The starting design was a 64-residue helical minibinder set against a DUF4307 domain-containing protein from an unclassified Brachybacterium.

Target sequence: MFVAIVIVVGLFVAREEVRYDVLAYNHLASDRIGVDFVVTMAPGTEATCRIQAMNEGRAQVGFVETTIPAQTERRTAHHVEISTQGEAVSAEVVGCTVG

Starting binder sequence: SYREEMMESYLEEGDYEKLAEAFKEIPGYSADQAAGYMEALQDAVENGETGLAKFLIARVVNAN

Predicted structure:
């Protein structure tokens, strides 16, 4: 009977996944950079995102870990600010994981 | 703020030309980043994601 197979495949495909995209970063001060990013995940999911700031030499000069609480919408935007050791020229989301 | 309310009214009217013009003047962001915000706003509106659209407007208004 195919019903049991469909249920198992459906559960496997429905594994939670957190997607992210950086919208922009802006320099707030010589030691502070702001980052706006979008998170896409199933409503009700909590995730932890890791964001880093880098200098001209591509060295990490700042790091923050932020928790995205459960949301009612699938796509939400967020703002974080990173304190840096020295001037950052860019920032990126390293990754987001469920939990 | 008056600017935030003005941009929200443009969104409700579907006046994307005025919204795009306002997004070109985001202080501290490059022209490419401003265009990225506008694309995100248009996409949010097309998908009926009003909360996301309002967040994007608020970030633009409050940017320095």
């Amino acid at each position: 009977m195919f019903v049991a197979i469909v249920i198992v495949v459906g559960l496997f495909v429905a594994r939670e996944e957190v997607r992210y995209d950086v919208l922009a970063y802006n320099h707030l001060a010589s030691d502070r950079i702001g980052v706006d990013f979008v998170v896409t995940m199933a409503p009700g999911t909590e995730a932890t995102c890791r964001i880093q700031a880098m200098n001209e030499g591509r060295a990490q000069v700042g790091f923050v870990e932020t928790t995205i609480p459960a949301q009612t919408e699938r796509r939400t935007a967020h703002h974080v600010e990173i304190s840096t050791q020295g001037e950052a020229v860019s920032a990126e989301v390293v990754g987001c994981t469920v939990g | 703020s008056y600017r935030e309310e003005m941009m929200e009214s443009y969104l409700e009217e579907g006046d994307y030309e005025k919204l795009a013009e306002a997004f070109k003047e985001i202080p501290g962001y490059s022209a490419d980043q401003a265009a990225g915000y506008m694309e995100a706003l248009q996409d949010a509106v097309e998908n009926g994601e009003t909360g996301l659209a309002k967040f994007l407007i608020a970030r633009v208004v409050n940017a320095n």

The binder laid its third and fourth helices across the target's β-strands. Y29, in a loop, and Q33 and Y37, in helix 3, covered the target's L23 to N26, and both tyrosines hydrogen-bonded to the target's D36. From helix 4, R59 formed a salt bridge with that same aspartate, while L52 and F55 lay against the target's A77. The binder's D43 and E49 both paired with the target's R75.

All structures and binding effects described here were predicted by computation, and none was measured. Each step made one or more swaps in the parent, the best design up to that point, and was compared with it.

## Step 1: E49A

The binder's E49 sat in the loop before helix 4, resting against the target's R75 and forming a salt bridge with it. Swapping it for alanine gave a predicted loss, and the parent was kept. The variant could not be placed on the target with confidence. Alanine offers neither a negative charge nor much surface to an arginine, and either lack may have mattered.

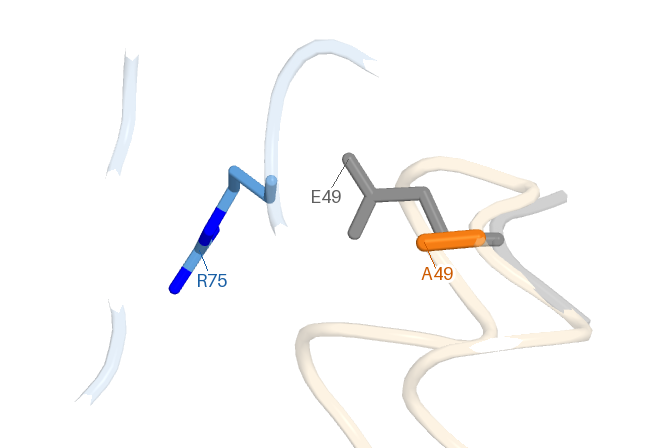
E49A beside the target's R75, with the old side chain in gray, the new one in orange and target residues in blue. Only one of the repeated predictions is pictured each time, with dashes for its possible hydrogen bonds; a bond that most other predictions lack is treated as absent in the text.

## Step 2: E49K, L52N, F55T

These swaps replaced the binder's E49, paired with the target's R75, and two helix 4 residues: L52, against the target's R75 and A77, and F55, against its A77 and H78. The result was a predicted loss, with no reliable pose. Lysine could repel the arginine, and asparagine and threonine give up hydrophobic surface, but the effects could not be separated.

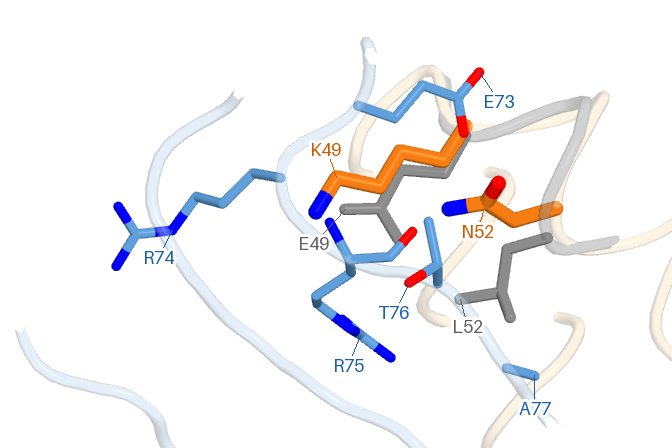
L52N and E49K, overlaid on the parent's pose, near the target's E73 to A77.

## Step 3: Y29F, M38F, L52I

The binder's Y29 touched the target's A24 and N26 and hydrogen-bonded to its D36. M38, in helix 3, had no lasting contact, and L52 lay against the target's R75 and A77. Together the swaps brought a predicted gain, and the variant became the parent.

The pose shifted. F29, lacking a hydroxyl, kept only the target's N26, F38 stayed out of contact, and I52 met the target's L23 and R75. The binder's Q33 left the target's A24 and Y25 for N26 and a hydrogen bond to H27, while the binder's Y37 traded the target's L23 for Y25. The new seating may explain the gain, though no single swap can be credited.

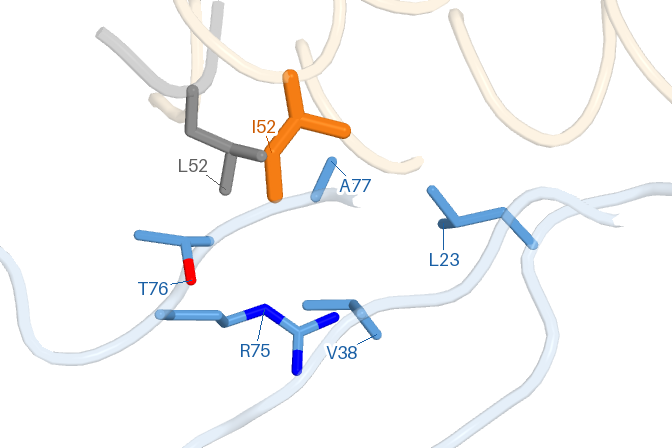
L52I among the target's L23, V38, R75, T76 and A77.

## Step 4: G51K

G51, in the binder's helix 4, had no steady contact with the target. Lysine there produced a predicted gain and was carried forward. It reached the target's E73, on a loop beside the strands, and formed a salt bridge. The added charge pair probably helped, and replacing a flexible glycine may also have steadied the helix.

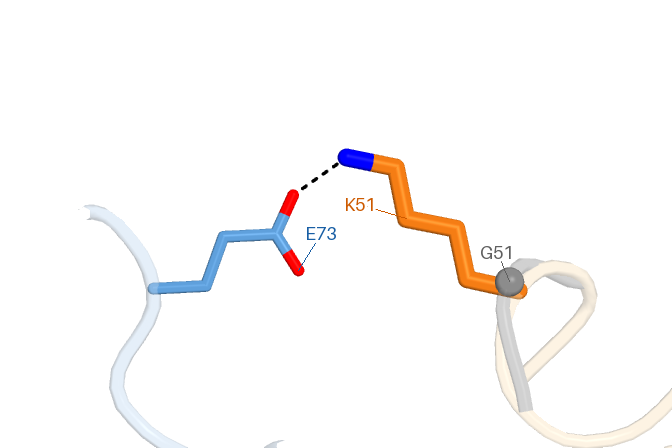
G51K and the target's E73.

## Step 5: E49W

The binder's E49, still salt-bridged to the target's R75, was swapped for tryptophan. A large predicted loss followed, and glutamate stayed. W49 lay against the arginine without the charge pairing, and the binder's Y37 lost touch with the target's Y25. In this parent the ring apparently did not make up for those changes, although they hardly explain so large a drop.

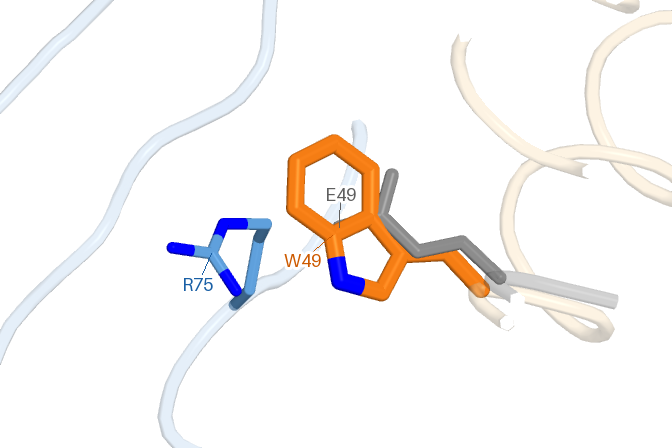
E49W next to the target's R75.

## Step 6: Q33Y

Q33, in the binder's helix 3, touched the target's N26 and hydrogen-bonded to its H27. Tyrosine in its place was rejected with a large predicted loss. Y33 touched both residues and kept a hydrogen bond to H27, but the binder's F29 came away from the target's N26, and its Y37 from the target's Y25. The bulky ring seems to have made its contacts at its neighbours' expense.

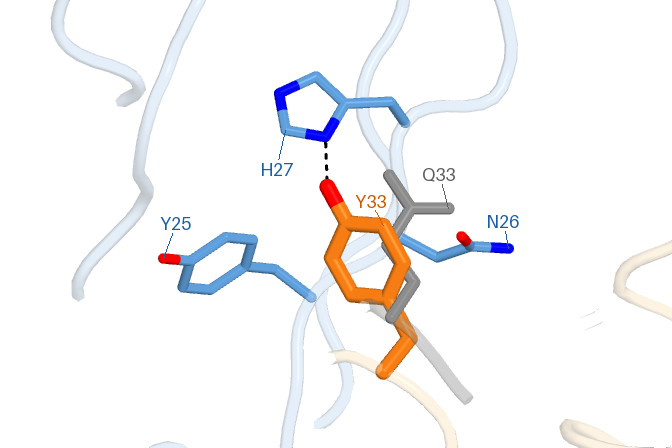
Q33Y beside the target's Y25, N26 and H27.

## Step 7: G36D

The binder's G36, in helix 3, only grazed the target's A24. Aspartate left predicted binding essentially unchanged, so the parent stood. The new side chain found no steady partner, and the binder's I52 slipped off the target's R75. The position appeared to contribute little with either residue.

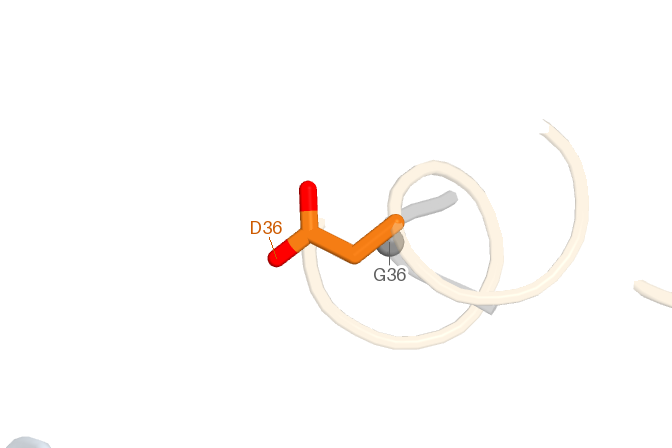
G36D on the binder, with no target residue near enough to be drawn.

## Step 8: R59Y

R59, in the binder's helix 4, lay against the target's D36 and H79, with a salt bridge to the first and a hydrogen bond to the second. The swap to tyrosine caused a large predicted loss and was dropped. No dependable pose emerged. Tyrosine can donate a hydrogen bond but cannot balance the aspartate's charge, which was probably the main cost.

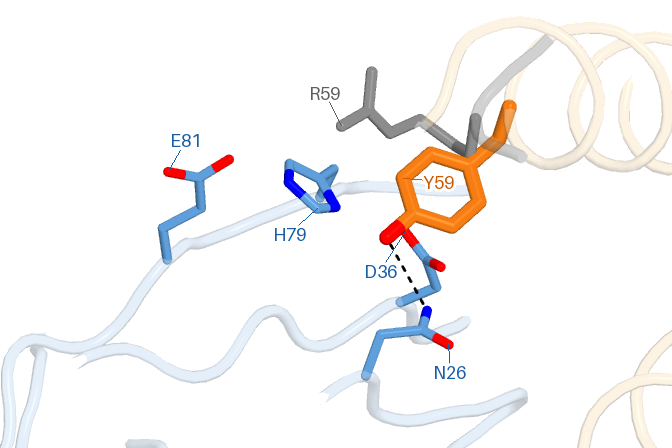
R59Y with the target's N26, D36, H79 and E81.

## Step 9: A31D, Y37L, R59I

In the binder's helix 3, A31 had no regular contact, whereas Y37 spanned the target's A24 to N26 and hydrogen-bonded to its N26 and D36. R59 held the target's D36 and H79. Swapping all three led to a large predicted loss and left the pose uncertain. Leucine and isoleucine have no polar groups for the target's D36, a likely cause, though each swap's share is unknown.

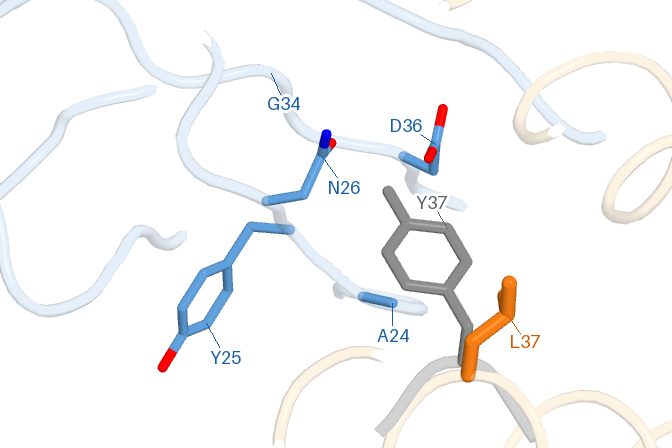
Y37L, overlaid on the parent's pose, near the target's A24, Y25, N26, G34 and D36.

## Step 10: Q33D

The binder's Q33, against the target's N26 and hydrogen-bonded to its H27, was swapped for aspartate. This was a predicted gain, and the variant became the parent. D33 kept those contacts and added a hydrogen bond to the backbone of H27. A short carboxylate seems well suited to this strand, where it can accept bonds from both main chain and side chain without crowding its neighbours.

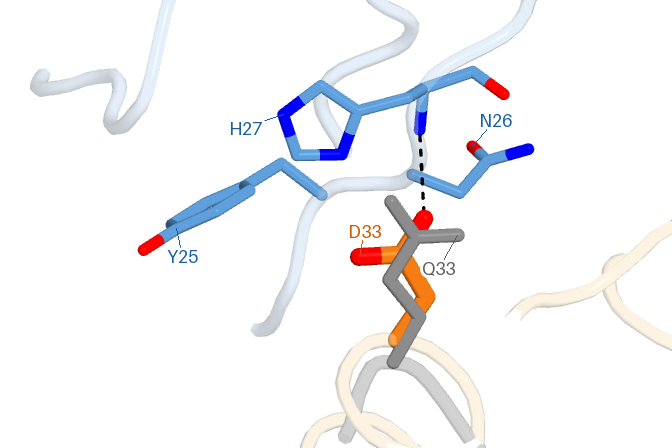
Q33D beside the target's Y25, N26 and H27.

## Step 11: D15N, Y37L, I52E

The binder's D15 lay in a loop with no steady target contact. Y37 bonded to the target's N26 and D36, and I52 nestled against its L23, V38 and R75. The combined swaps gave a large predicted loss, and the variant had no trustworthy pose. Leucine gave up the tyrosine's hydrogen bonds and glutamate put a charge on a largely hydrophobic patch, so either could have been responsible.

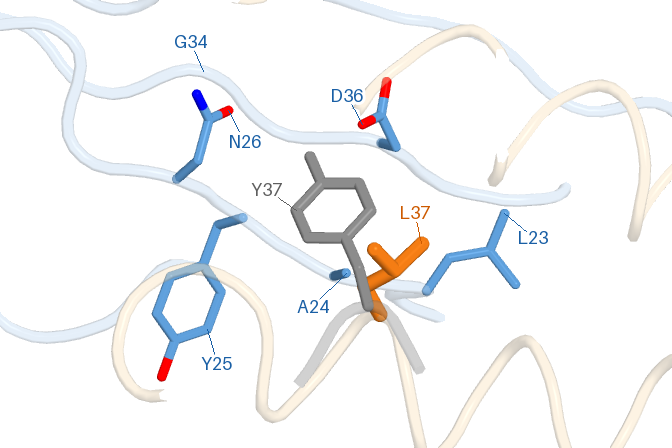
Y37L, overlaid on the parent's pose, with the target's L23 to N26, G34 and D36.

## Step 12: D33V

The binder's D33, hydrogen-bonded to the backbone and side chain of the target's H27, was swapped for valine. A predicted loss kept aspartate in place. V33 still touched the target's N26 but could not bond to H27. The binder's F29 also lost the target's N26, and Y37 lost both its contact with the target's Y25 and its bond to N26. Small size alone was evidently not enough, and the polar grip at 33 probably helped seat the nearby rings.

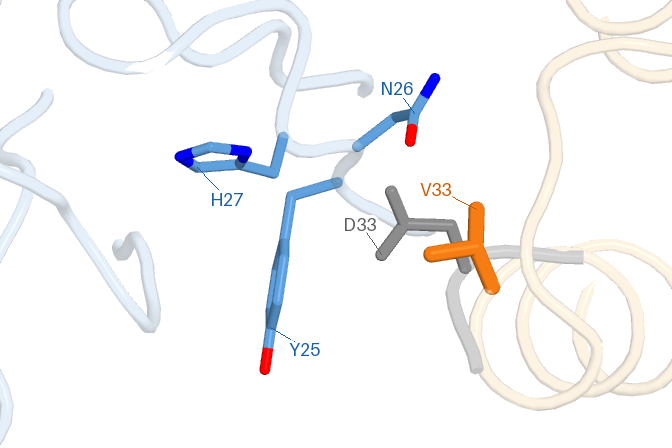
D33V beside the target's Y25, N26 and H27.

## Step 13: D33E, A40S, E49I

Here the binder's D33 was bonded to the target's H27, A40 in helix 3 brushed the target's L23 and A24, and E49 paired with its R75. The three swaps amounted to a large predicted loss, without a convincing pose. Glutamate may have been too long to reproduce the aspartate's bonds, but the added hydroxyl at 40 and the missing salt bridge at 49 could also have contributed.

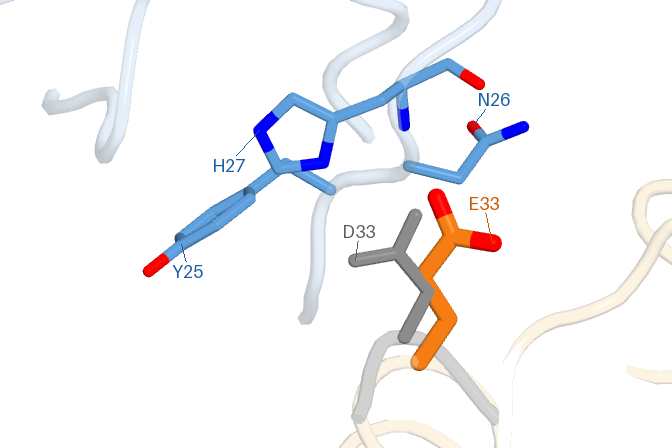
D33E, overlaid on the parent's pose, near the target's Y25, N26 and H27.

## Step 14: E49W

Tryptophan again replaced the binder's E49, the partner of the target's R75, now in a parent carrying D33. Predicted binding was about level, and the parent was retained. W49 lay against the arginine, while the binder's I52 lost the target's V38 and its F55 lost the target's L23. Only Q33D separated this parent from that of step 5, so a firmer hold on the target's H27 may have made the salt bridge easier to spare.

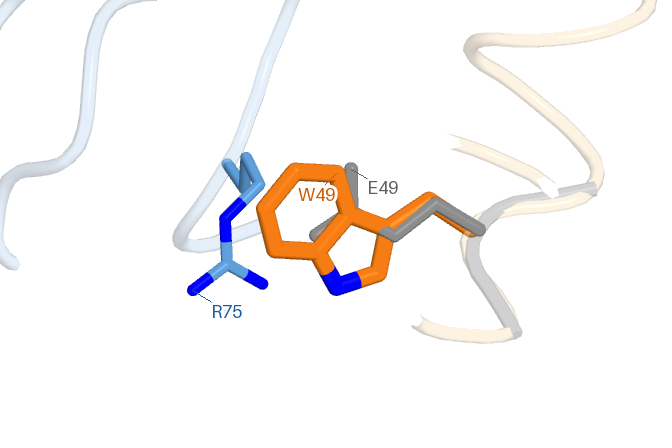
E49W and the target's R75.

## Step 15: L41T, E49W, F55Y

The binder's L41, in helix 3, had no steady contact, E49 paired with the target's R75, and F55 rested on the target's L23, D36, A77 and H78. This combination yielded a predicted gain, and all three swaps were carried forward.

T41 stayed out of contact and W49 lay against the target's R75. Y55 left the target's L23 but hydrogen-bonded to its D36 and the backbone of H78. The binder's I52 exchanged the target's V38 for A77, and L56 reached the target's D36. Since E49W alone had been neutral, the new hydroxyl is the most plausible source of the gain, although it was not tested apart from the other swaps.

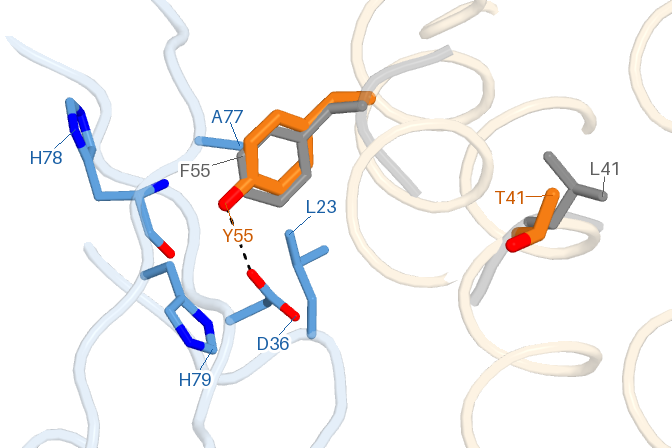
F55Y and L41T, with the target's L23, D36, A77, H78 and H79.

## Step 16: R59Y

By now the binder's R59 hydrogen-bonded to the target's N26 as well as H79, and still formed its salt bridge with the target's D36. Tyrosine again brought a large predicted loss, and arginine stayed. Y59 bonded to the target's N26 and touched H79 but missed D36. The binder's D33 drew against the target's H27, yet Y37 lost its bond to the target's N26, Y55 its bond to the target's H78 backbone, and L56 its contact with the target's D36. The arginine seems to have supported this whole network.

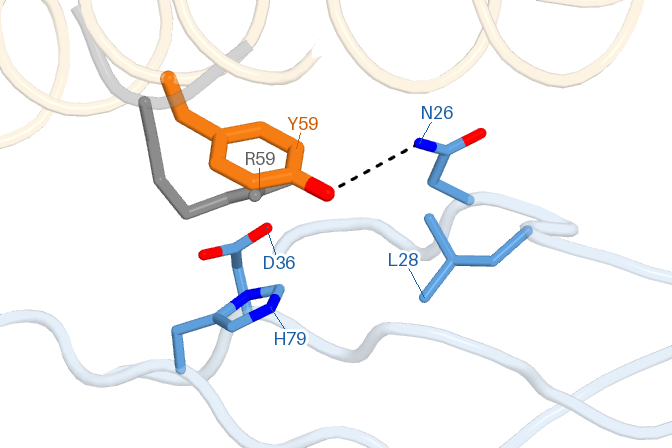
R59Y among the target's N26, L28, D36 and H79.

## Step 17: F29H, I52A, R59E

The binder's F29 touched the target's N26, I52 covered its L23 and R75 to A77, and R59 linked its N26, D36 and H79. The outcome of swapping them was a large predicted loss, with the binder's placement unresolved. Glutamate would face the target's D36 with a like charge, and alanine would leave a hydrophobic gap. The histidine's part could not be judged.

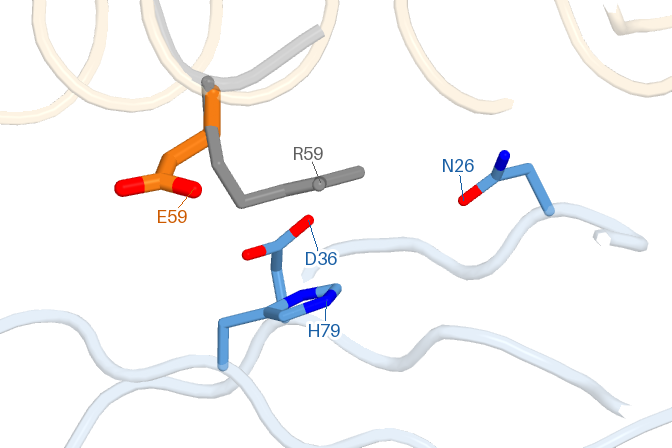
R59E, overlaid on the parent's pose, near the target's N26, D36 and H79.

## Step 18: D33E, K51L, R59L

These swaps changed the binder's D33, bonded to the target's H27, along with K51 and R59, salt-bridged to the target's E73 and D36 respectively. A large predicted loss resulted, and no pose could be trusted. The leucines could form neither salt bridge, and the longer acid may have fitted H27 poorly, so the cause was probably shared.

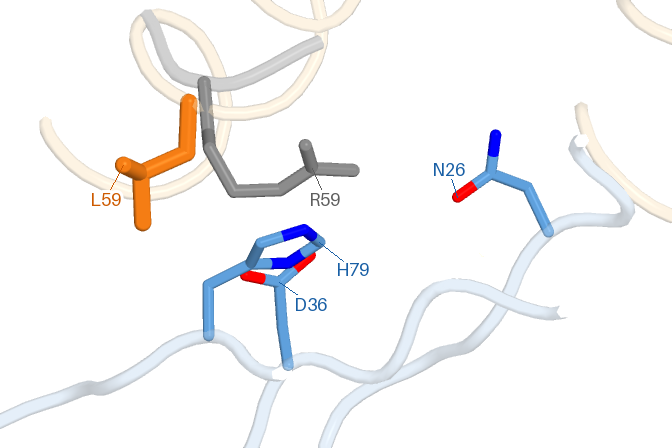
R59L, overlaid on the parent's pose, with the target's N26, D36 and H79.

## The final design

The best design came from step 15 and carried Y29F, Q33D, M38F, L41T, E49W, G51K, L52I and F55Y. It showed a large predicted gain over the start, and its interface was modelled with confidence.

Final binder sequence: SYREEMMESYLEEGDYEKLAEAFKEIPGFSADDAAGYFEATQDAVENGWTKIAKYLIARVVNAN

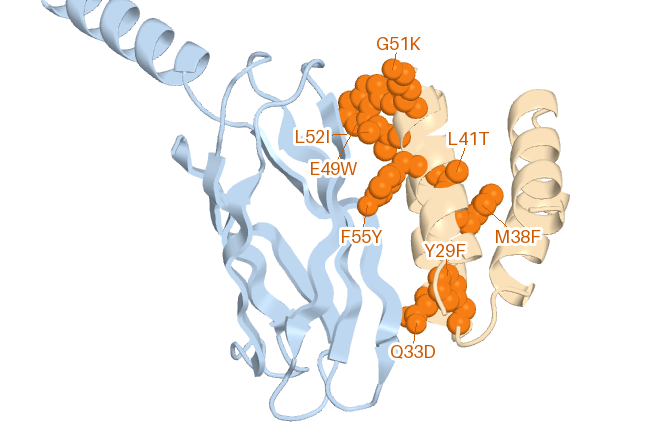
The final complex, with the target in pale blue, the binder in pale orange and side chains that differ from the start as orange spheres.

## What this target wants

The predictions favor a polar network around the target's D36 and N26, supplied by the binder's R59 and tyrosines at 37 and 55. Arginine at 59 has the strongest support, since every variant lacking it suffered a large predicted loss. The evidence for the tyrosines comes only from combined swaps.

On either side, the predictions favor a short hydrogen-bond acceptor, aspartate, at binder position 33 for the target's H27, and lysine at 51 for the target's E73. Hydrophobic side chains complete the modelled interface: I52 over the target's L23 and R75 to A77, L56 against its L23 and D36, and F29 against its N26. Position 49, facing the target's R75, accepted glutamate or, once D33 was present, tryptophan.

The swaps to avoid, on these predictions, are those that remove the positive charge at 59, put a bulky ring or a nonpolar residue at 33, or trim 49 to alanine. Leucine at 37 and small or polar residues at 52 also look unfavorable, though they were seen only alongside other changes.